Tracing a minibinder's interface with a DUF736 domain-containing protein

Target sequence: MVAARETKEDTNMATIGNFTVNGNGFVGTVKTLALGTVKAKIVPVERTSENSPDFRILAGANIEFGAVWKKKNKDTGREYHSVKLDDPSFPAAIYATLVEIEGEEGYSLIWSRPSRD

Starting binder, a helical protein of 84 residues: QRRRRLSRRRWRRFREYLLELMASEEFGRLSRDEQDIILENQWDIYFAEFGGDPEAAAAVMGVEPGNLDEDFERMKEELRRRVQ

Predicted structure:
């Protein structure tokens, strides 16, 4: 029996996808235990209101399962991509951040464990 | 009164969540800029739970609605000192 030192940390954050720029959008993969590995495209859409997304996320033959909002912090001017993955088959929406990680090529889709309650 | 107590419980759990996230090894490997992006997104998700109502959010935080972003930045600095 290995008396492994159990890490004190549960997984609170994980990379659940990788994307590269493709035209005015992104192309890549999303990987979760329930979805498996899914090829995905993040395609721009024309905004219809201030709260509408800037991109849609499509799988396979144009099955939409997510959206992306470009955000900008007013004080710092930093831009970021807020991601929501949602589909009728999901028990709950998955929220993530699409971000360039120093030392890695392309964009990583970073999931953070949701606040309980 | 009951609404305020429920709102304070939700705020406390959000702060606890942020502390757990910020203390994780995965988060610690990120650059400061990457960390800030993730935290700002978490704030946006949390703020959406108030239906985008700055008065409700400000009341829970004990701040003026017009200062929410500045007060969030101060909270991030406070929490970073705690996890160091």
């Amino acid at each position: 029996m290995v008396a492994a030192r159990e890490t004190k940390e549960d997984t609170n954050m994980a990379t659940i996808g990788n994307f590269t720029v493709n035209g005015n959008g992104f192309v890549g993969t999303v990987k979760t235990l329930a979805l498996g590995t899914v090829k995905a495209k993040i395609v721009p859409v024309e905004r219809t209101s201030e709260n509408s997304p800037d991109f849609r996320i499509l799988a396979g033959a144009n099955i939409e399962f997510g959206a992306v909002w470009k955000k900008k912090n007013k004080d710092t001017g930093r831009e970021y991509h807020s991601v929501k993955l949602d589909d009728p088959s999901f028990p709950a929406a998955i929220y993530a951040t699409l971000v360039e990680i120093e030392g890695e090529e392309g964009y990583s889709l970073i999931w953070s464990r949701p606040s309980r309650d | 009164q009951r609404r305020r107590r429920l709102s304070r419980r939700r705020w406390r759990r959000f702060r606890e969540y942020l502390l757990e996230l910020m203390a994780s090894e995965e988060f610690g490997r990120l650059s400061r800029d990457e960390q800030d992006i993730i935290l700002e997104n978490q704030w946006d998700i949390y703020f959406a739970e108030f239906g985008g109502d700055p008065e409700a959010a400000a009341a829970v935080m004990g701040v003026e609605p017009g200062n929410l972003d500045e007060d969030f930045e101060r909270m991030k600095e406070e929490l970073r000192r705690r996890v160091q």

The site combined target strands, bearing M13, K71, N73, R78, Y80, S82, Y95, T97, V99 and I110, with loops that included residues 100–102 and 113–117. The binder laid its third helix across the strands, its first helix met the 113–117 loop, and its L21, E26, F27 and L30 gathered around target M13.

All structures were generated by a model, and all binding effects were predicted from them rather than measured. Each round made replacements in the reference, the best design up to that point, and was compared with it.

Round 1, Y17F+E34K, underperformed the starting design in silico. In the binder's first helix, Y17 had hydrogen-bonded to the backbone of target R113; phenylalanine, lacking the hydroxyl, only lay against that loop. In the third helix, K34 removed a like-charge approach to target E102 and moved its backbone hydrogen bond from E102 to E100. Either change could have been responsible.

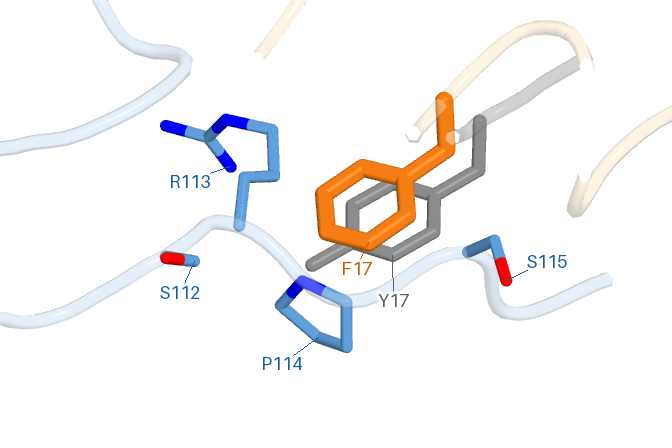
Y17F beside target S112, R113, P114 and S115, with the old side chain gray, the new one orange and target residues blue. These views use one predicted model apiece and draw its polar contacts as dashes; the discussion ignores those that don't recur across predictions.

With E34H+D69Y in round 2, the modelled interaction became much weaker. Binder E34 had rested on target I101, while D69, in the fifth helix, had sat near the similarly charged target D75. Both acids became rings, but the binder could not be placed reliably, leaving no new contacts to interpret.

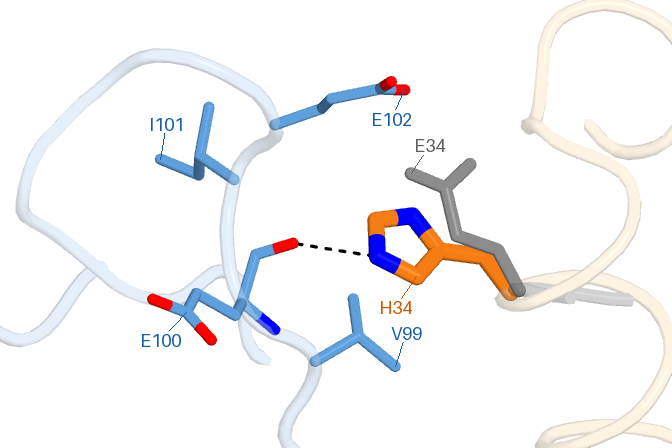
E34H with target V99, E100, I101 and E102.

Round 3 tried E34I+I38M, and the predicted effect was negative. Isoleucine at binder position 34 had no side-chain group for hydrogen bonding, and methionine replaced the branched I38 that had nestled against target I110. The resulting arrangement was too uncertain to show which mattered.

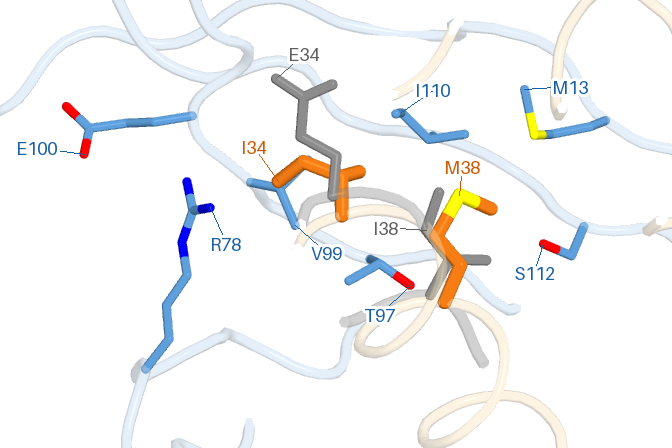
E34I+I38M near target T97, V99, E100 and I110.

E34Y+E70T, in round 4, was predicted to be severely damaging. Binder E70 had only grazed target D75, so a bulky ring at the more engaged position 34 was the likelier cause. Without a dependable model of the complex, that remained an inference.

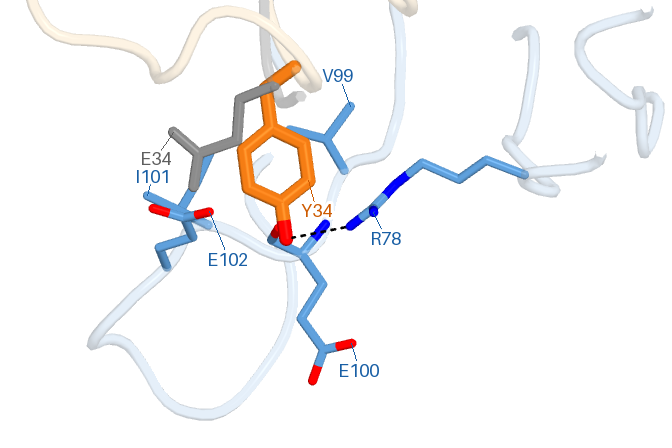
E34Y with target V99, E100, I101 and E102.

Round 5 brought L21F+E34Q, which was less likely to bind, by the model. Glutamine kept the shape of binder E34 without its charge, while phenylalanine enlarged a first-helix leucine that had touched target N12 and M13. No clear binding mode emerged to separate their effects.

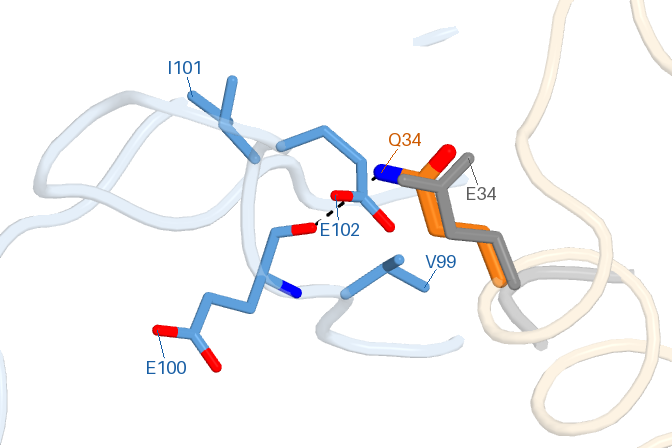
E34Q beside target V99, E100, I101 and E102.

In round 6, L30W+D36Q underperformed by a wide margin in silico. Binder L30 had leaned on target M13 from a loop, and D36 had formed a salt bridge with target R78. Crowding by tryptophan and loss of the charge pair were both plausible, though the model found no trustworthy placement.

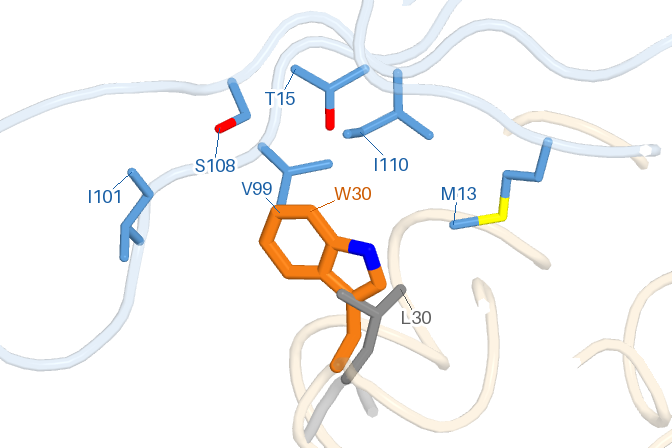
L30W near target M13, V99, I101 and I110.

Round 7, E49S+E70D, made the modelled interaction stronger. Binder position 49, in the third helix, had no lasting target contact before or after, and shortening E70 ended its faint approach to target D75. Elsewhere, binder I37 gained packing on target R78, and binder K76 no longer neighbored that positive residue. Less repulsion may have helped, though the evidence was indirect. Both replacements entered the reference.

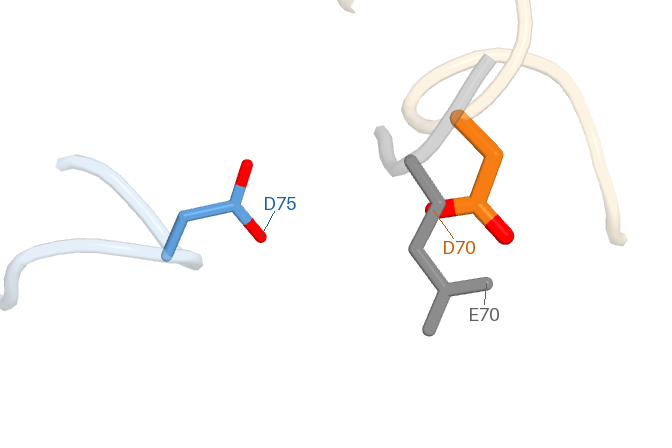
E70D and target D75.

For E40D+F72H in round 8, the predicted effect was negative. In the binder's third helix, D40 kept the glutamate's hydrogen bond to target N73 and its packing on Y80. Position 72, in the fifth helix, stayed clear of the target. The contacts did not explain the decline.

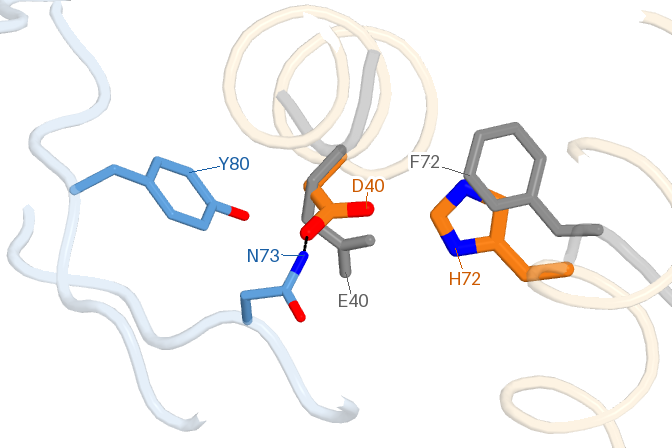
E40D with target N73 and Y80.

I37Y+D44E left the binder far less likely to bind, by the model, in round 9. Binder I37 had fitted among target R78, Y80 and V99, and D44 had paired with target K71. Both side chains grew, perhaps beyond what this stretch of the third helix could accommodate, but no reliable complex was available to check.

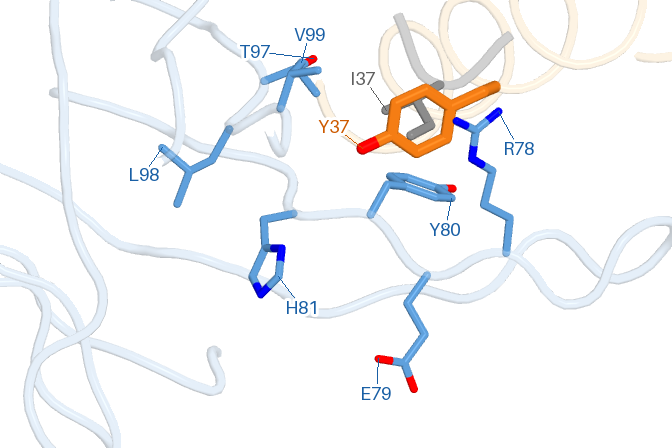
I37Y among target R78, Y80, T97 and V99.

Round 10, S24N+E34K, was predicted to be strongly damaging. The binder's loop residue N24 brushed target D10 and M13, and K34 traded packing on target I101 for V99 and E100 while forming a salt bridge with E102. Meanwhile, binder L21, L30 and I37 lost their respective contacts with target N12, M13 and V99. The new charge pair apparently did not make up for the lost packing.

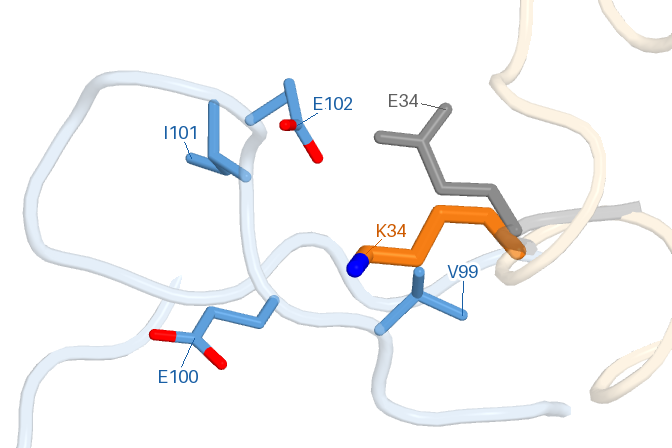
E34K with target V99, E100, I101 and E102.

The L21Y+E34D pair of round 11 greatly weakened the modelled interaction. Aspartate kept the charge of binder E34 but shortened its reach toward target I101 and E102, while tyrosine added bulk beside target M13. The binder's position became uncertain, so neither explanation could be confirmed.

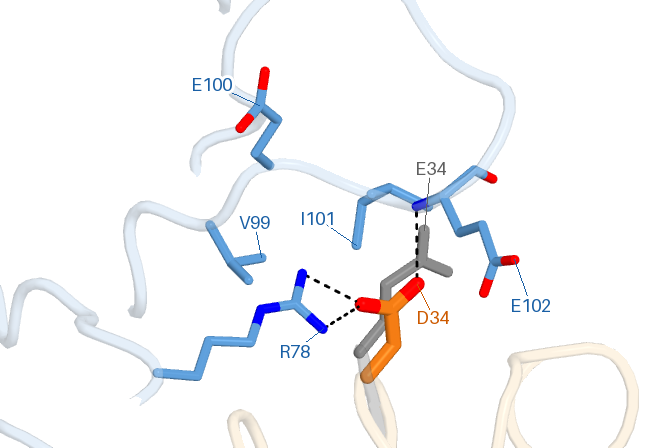
E34D near target V99, E100, I101 and E102.

Round 12 combined Y17M+E40D and outperformed the reference in silico. Binder M17 gave up the tyrosine's contacts with target R113 but stayed against S115. D40 kept its hold on target N73 and Y80, added packing on N73, and formed a salt bridge with R78 as binder D33 lost one. Binder I38 also reached target T97. Since E40D had appeared in round 8 too, its partner or the combination probably mattered. Both replacements were carried forward.

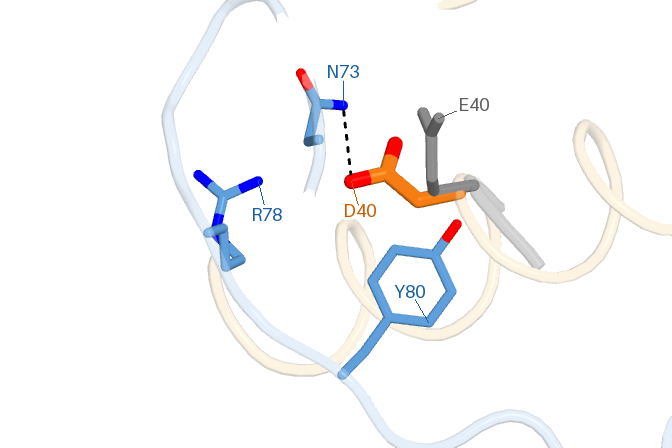
E40D with target N73, R78 and Y80.

In round 13, L21Y+E26W had a negative predicted effect. The binder shifted: Y21 hydrogen-bonded to the backbone of target W111 and R113, and W26, in the second helix, lay on target N12, I101 and I110. Binder positions 21, 26, 27 and 30 all left target M13, suggesting that the large rings made their new contacts at the expense of that cluster.

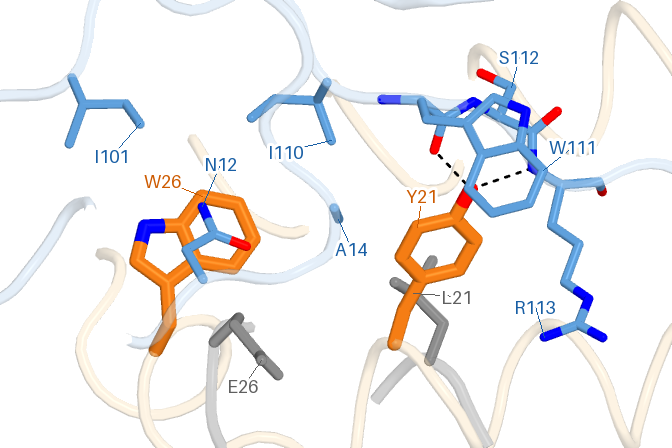
L21Y+E26W with target N12, A14, I101, I110, W111 and R113.

E34P+I37E, in round 14, was predicted to be tolerated, with essentially no change. Binder P34 touched target V99 in place of I101 and E102, so the hydrogen bond to E102 was dispensable in this pairing. E37 preserved the isoleucine's packing on target R78, Y80 and V99, presumably through its carbon stem. The salt bridge to target R78 passed from binder D40 to D33. The reference stayed as it was.

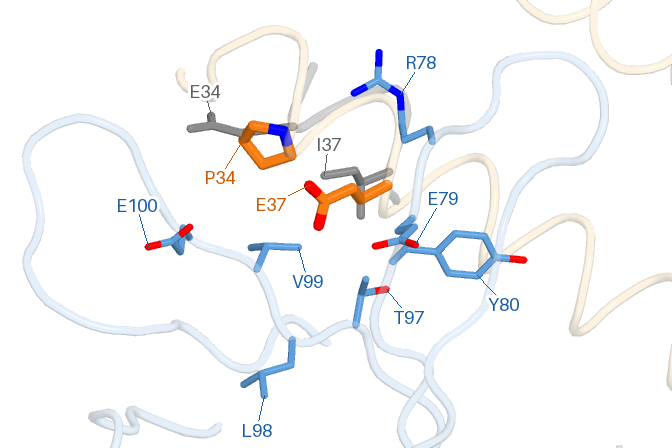
E34P+I37E near target R78, Y80, V99 and E100.

Round 15 introduced S31T+E73R, which was more likely to bind, by the model. In a binder loop, threonine's extra methyl group turned a glancing touch on target E102 into packing. In the fifth helix, E73 had hydrogen-bonded to target N73 but sat near the negative D75; arginine kept no regular contact. Target R78 now paired with binder D33 instead of D36 and D40. Added packing or relieved repulsion could account for the gain, and both replacements joined the reference.

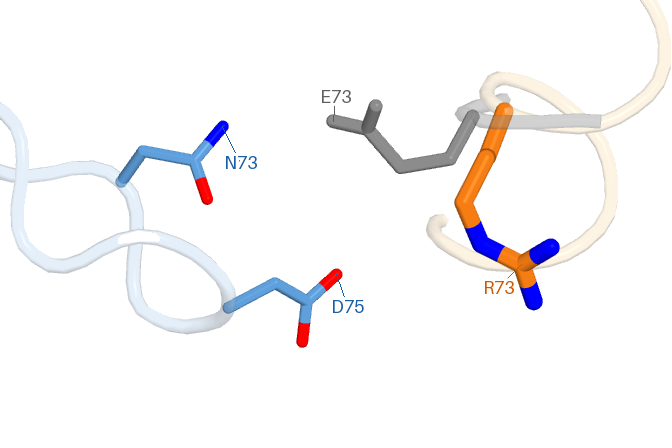
Binder E73R with target N73 and D75.

With E34L+I38Y, round 16 underperformed badly in silico. Leucine removed the polar tip of binder E34, and tyrosine put a large ring where I38 had fitted against target T97 and I110. Crowding was a reasonable guess, but the model did not settle on a convincing complex.

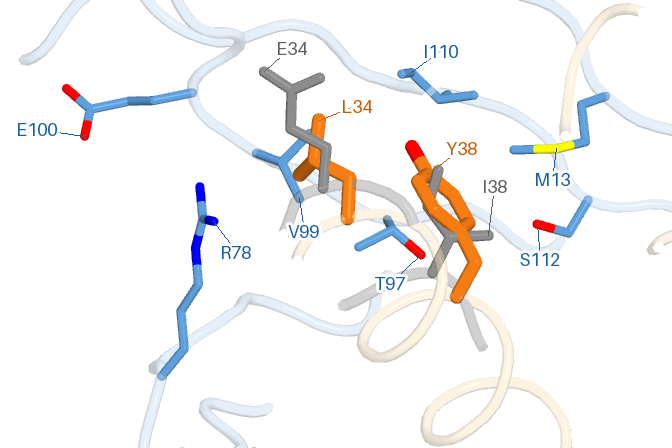
E34L+I38Y near target T97, V99, E100 and I110.

Round 17, F47L+G52N, left the modelled interaction about the same. Binder position 47, in the third helix, made no persistent target contact with either side chain, and the loop residue N52 only skimmed target N51. The pair was not retained.

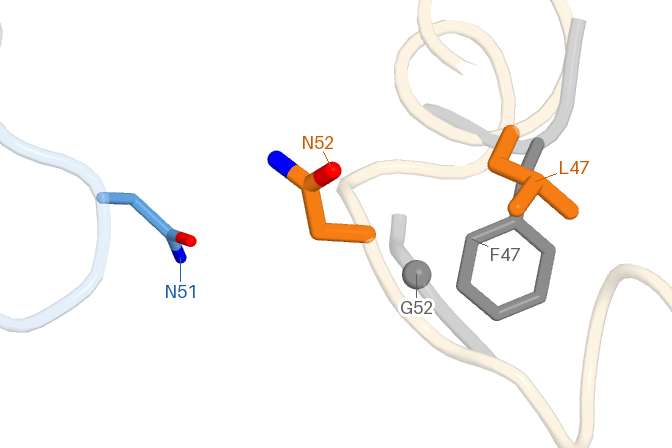
F47L+G52N with target N51.

For R82E+V83L in round 18, the predicted effect was neutral. Both positions lay at the end of the binder's fifth helix, away from the target, which probably explained why even a charge reversal passed unnoticed. The reference was unchanged.

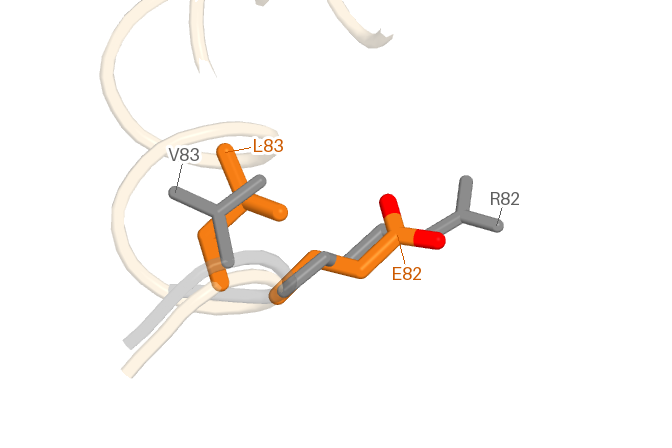
R82E+V83L, with no target residue close enough to draw.

Round 19, F27V+Q42R, weakened the modelled interaction. Binder V27 still touched target M13 with a smaller side chain. In the third helix, Q42 had scarcely reached target S112, whereas R42 hydrogen-bonded to it and lay against P114. Packing was reshuffled elsewhere, with binder L21 leaving target M13 and N41 leaving target Y80, and those losses may have outweighed the gains.

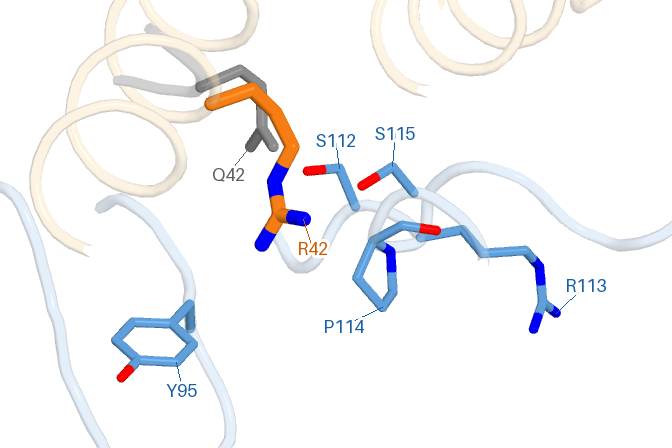
Q42R near target Y95, S112, R113 and P114.

The best design overall came from round 15 and carried Y17M+S31T+E40D+E49S+E70D+E73R. It far outperformed the start in silico, and its interface was modelled with confidence.

Final sequence: QRRRRLSRRRWRRFREMLLELMASEEFGRLTRDEQDIILDNQWDIYFASFGGDPEAAAAVMGVEPGNLDDDFRRMKEELRRRVQ

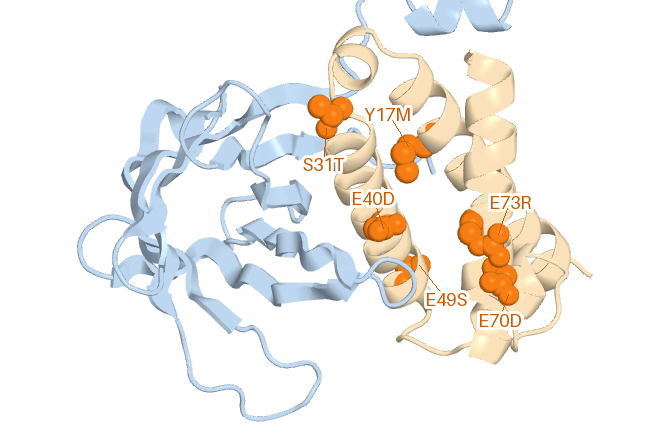
The whole final complex, with the target pale blue, the binder pale orange and side chains that differ from the start as orange spheres.

The predictions favored a binder whose third helix covered the target's strands with moderately sized side chains. Binder I37 sat on target R78, Y80 and V99, I38 on T97 and I110, and I45 on Y95, although glutamate could supply the packing at position 37 alongside P34. Polar partners completed this face: binder N41, never replaced, hydrogen-bonded to target S82, T97 and the A96 backbone, while the acids D33, D40 and D44 met target R78, N73 and K71, respectively.

Beside that helix, the predictions favored keeping binder L21, E26, F27 and L30 around target M13, with methionine at 17 against target S115 and threonine at 31 against E102. Glutamate remained the safest choice at binder position 34, where every alternative except proline came in an underperforming pair. In the fifth helix, binder D69 paired with target K74, while the improvements coincided with withdrawing acids from target D75.

The changes to avoid, by the model, were large aromatic rings at binder positions 21, 26, 30, 34, 37 and 38, and new polar contacts bought at the cost of packing around target M13. Because every replacement arrived with a partner, these preferences were inferences from pairs rather than verdicts on single residues.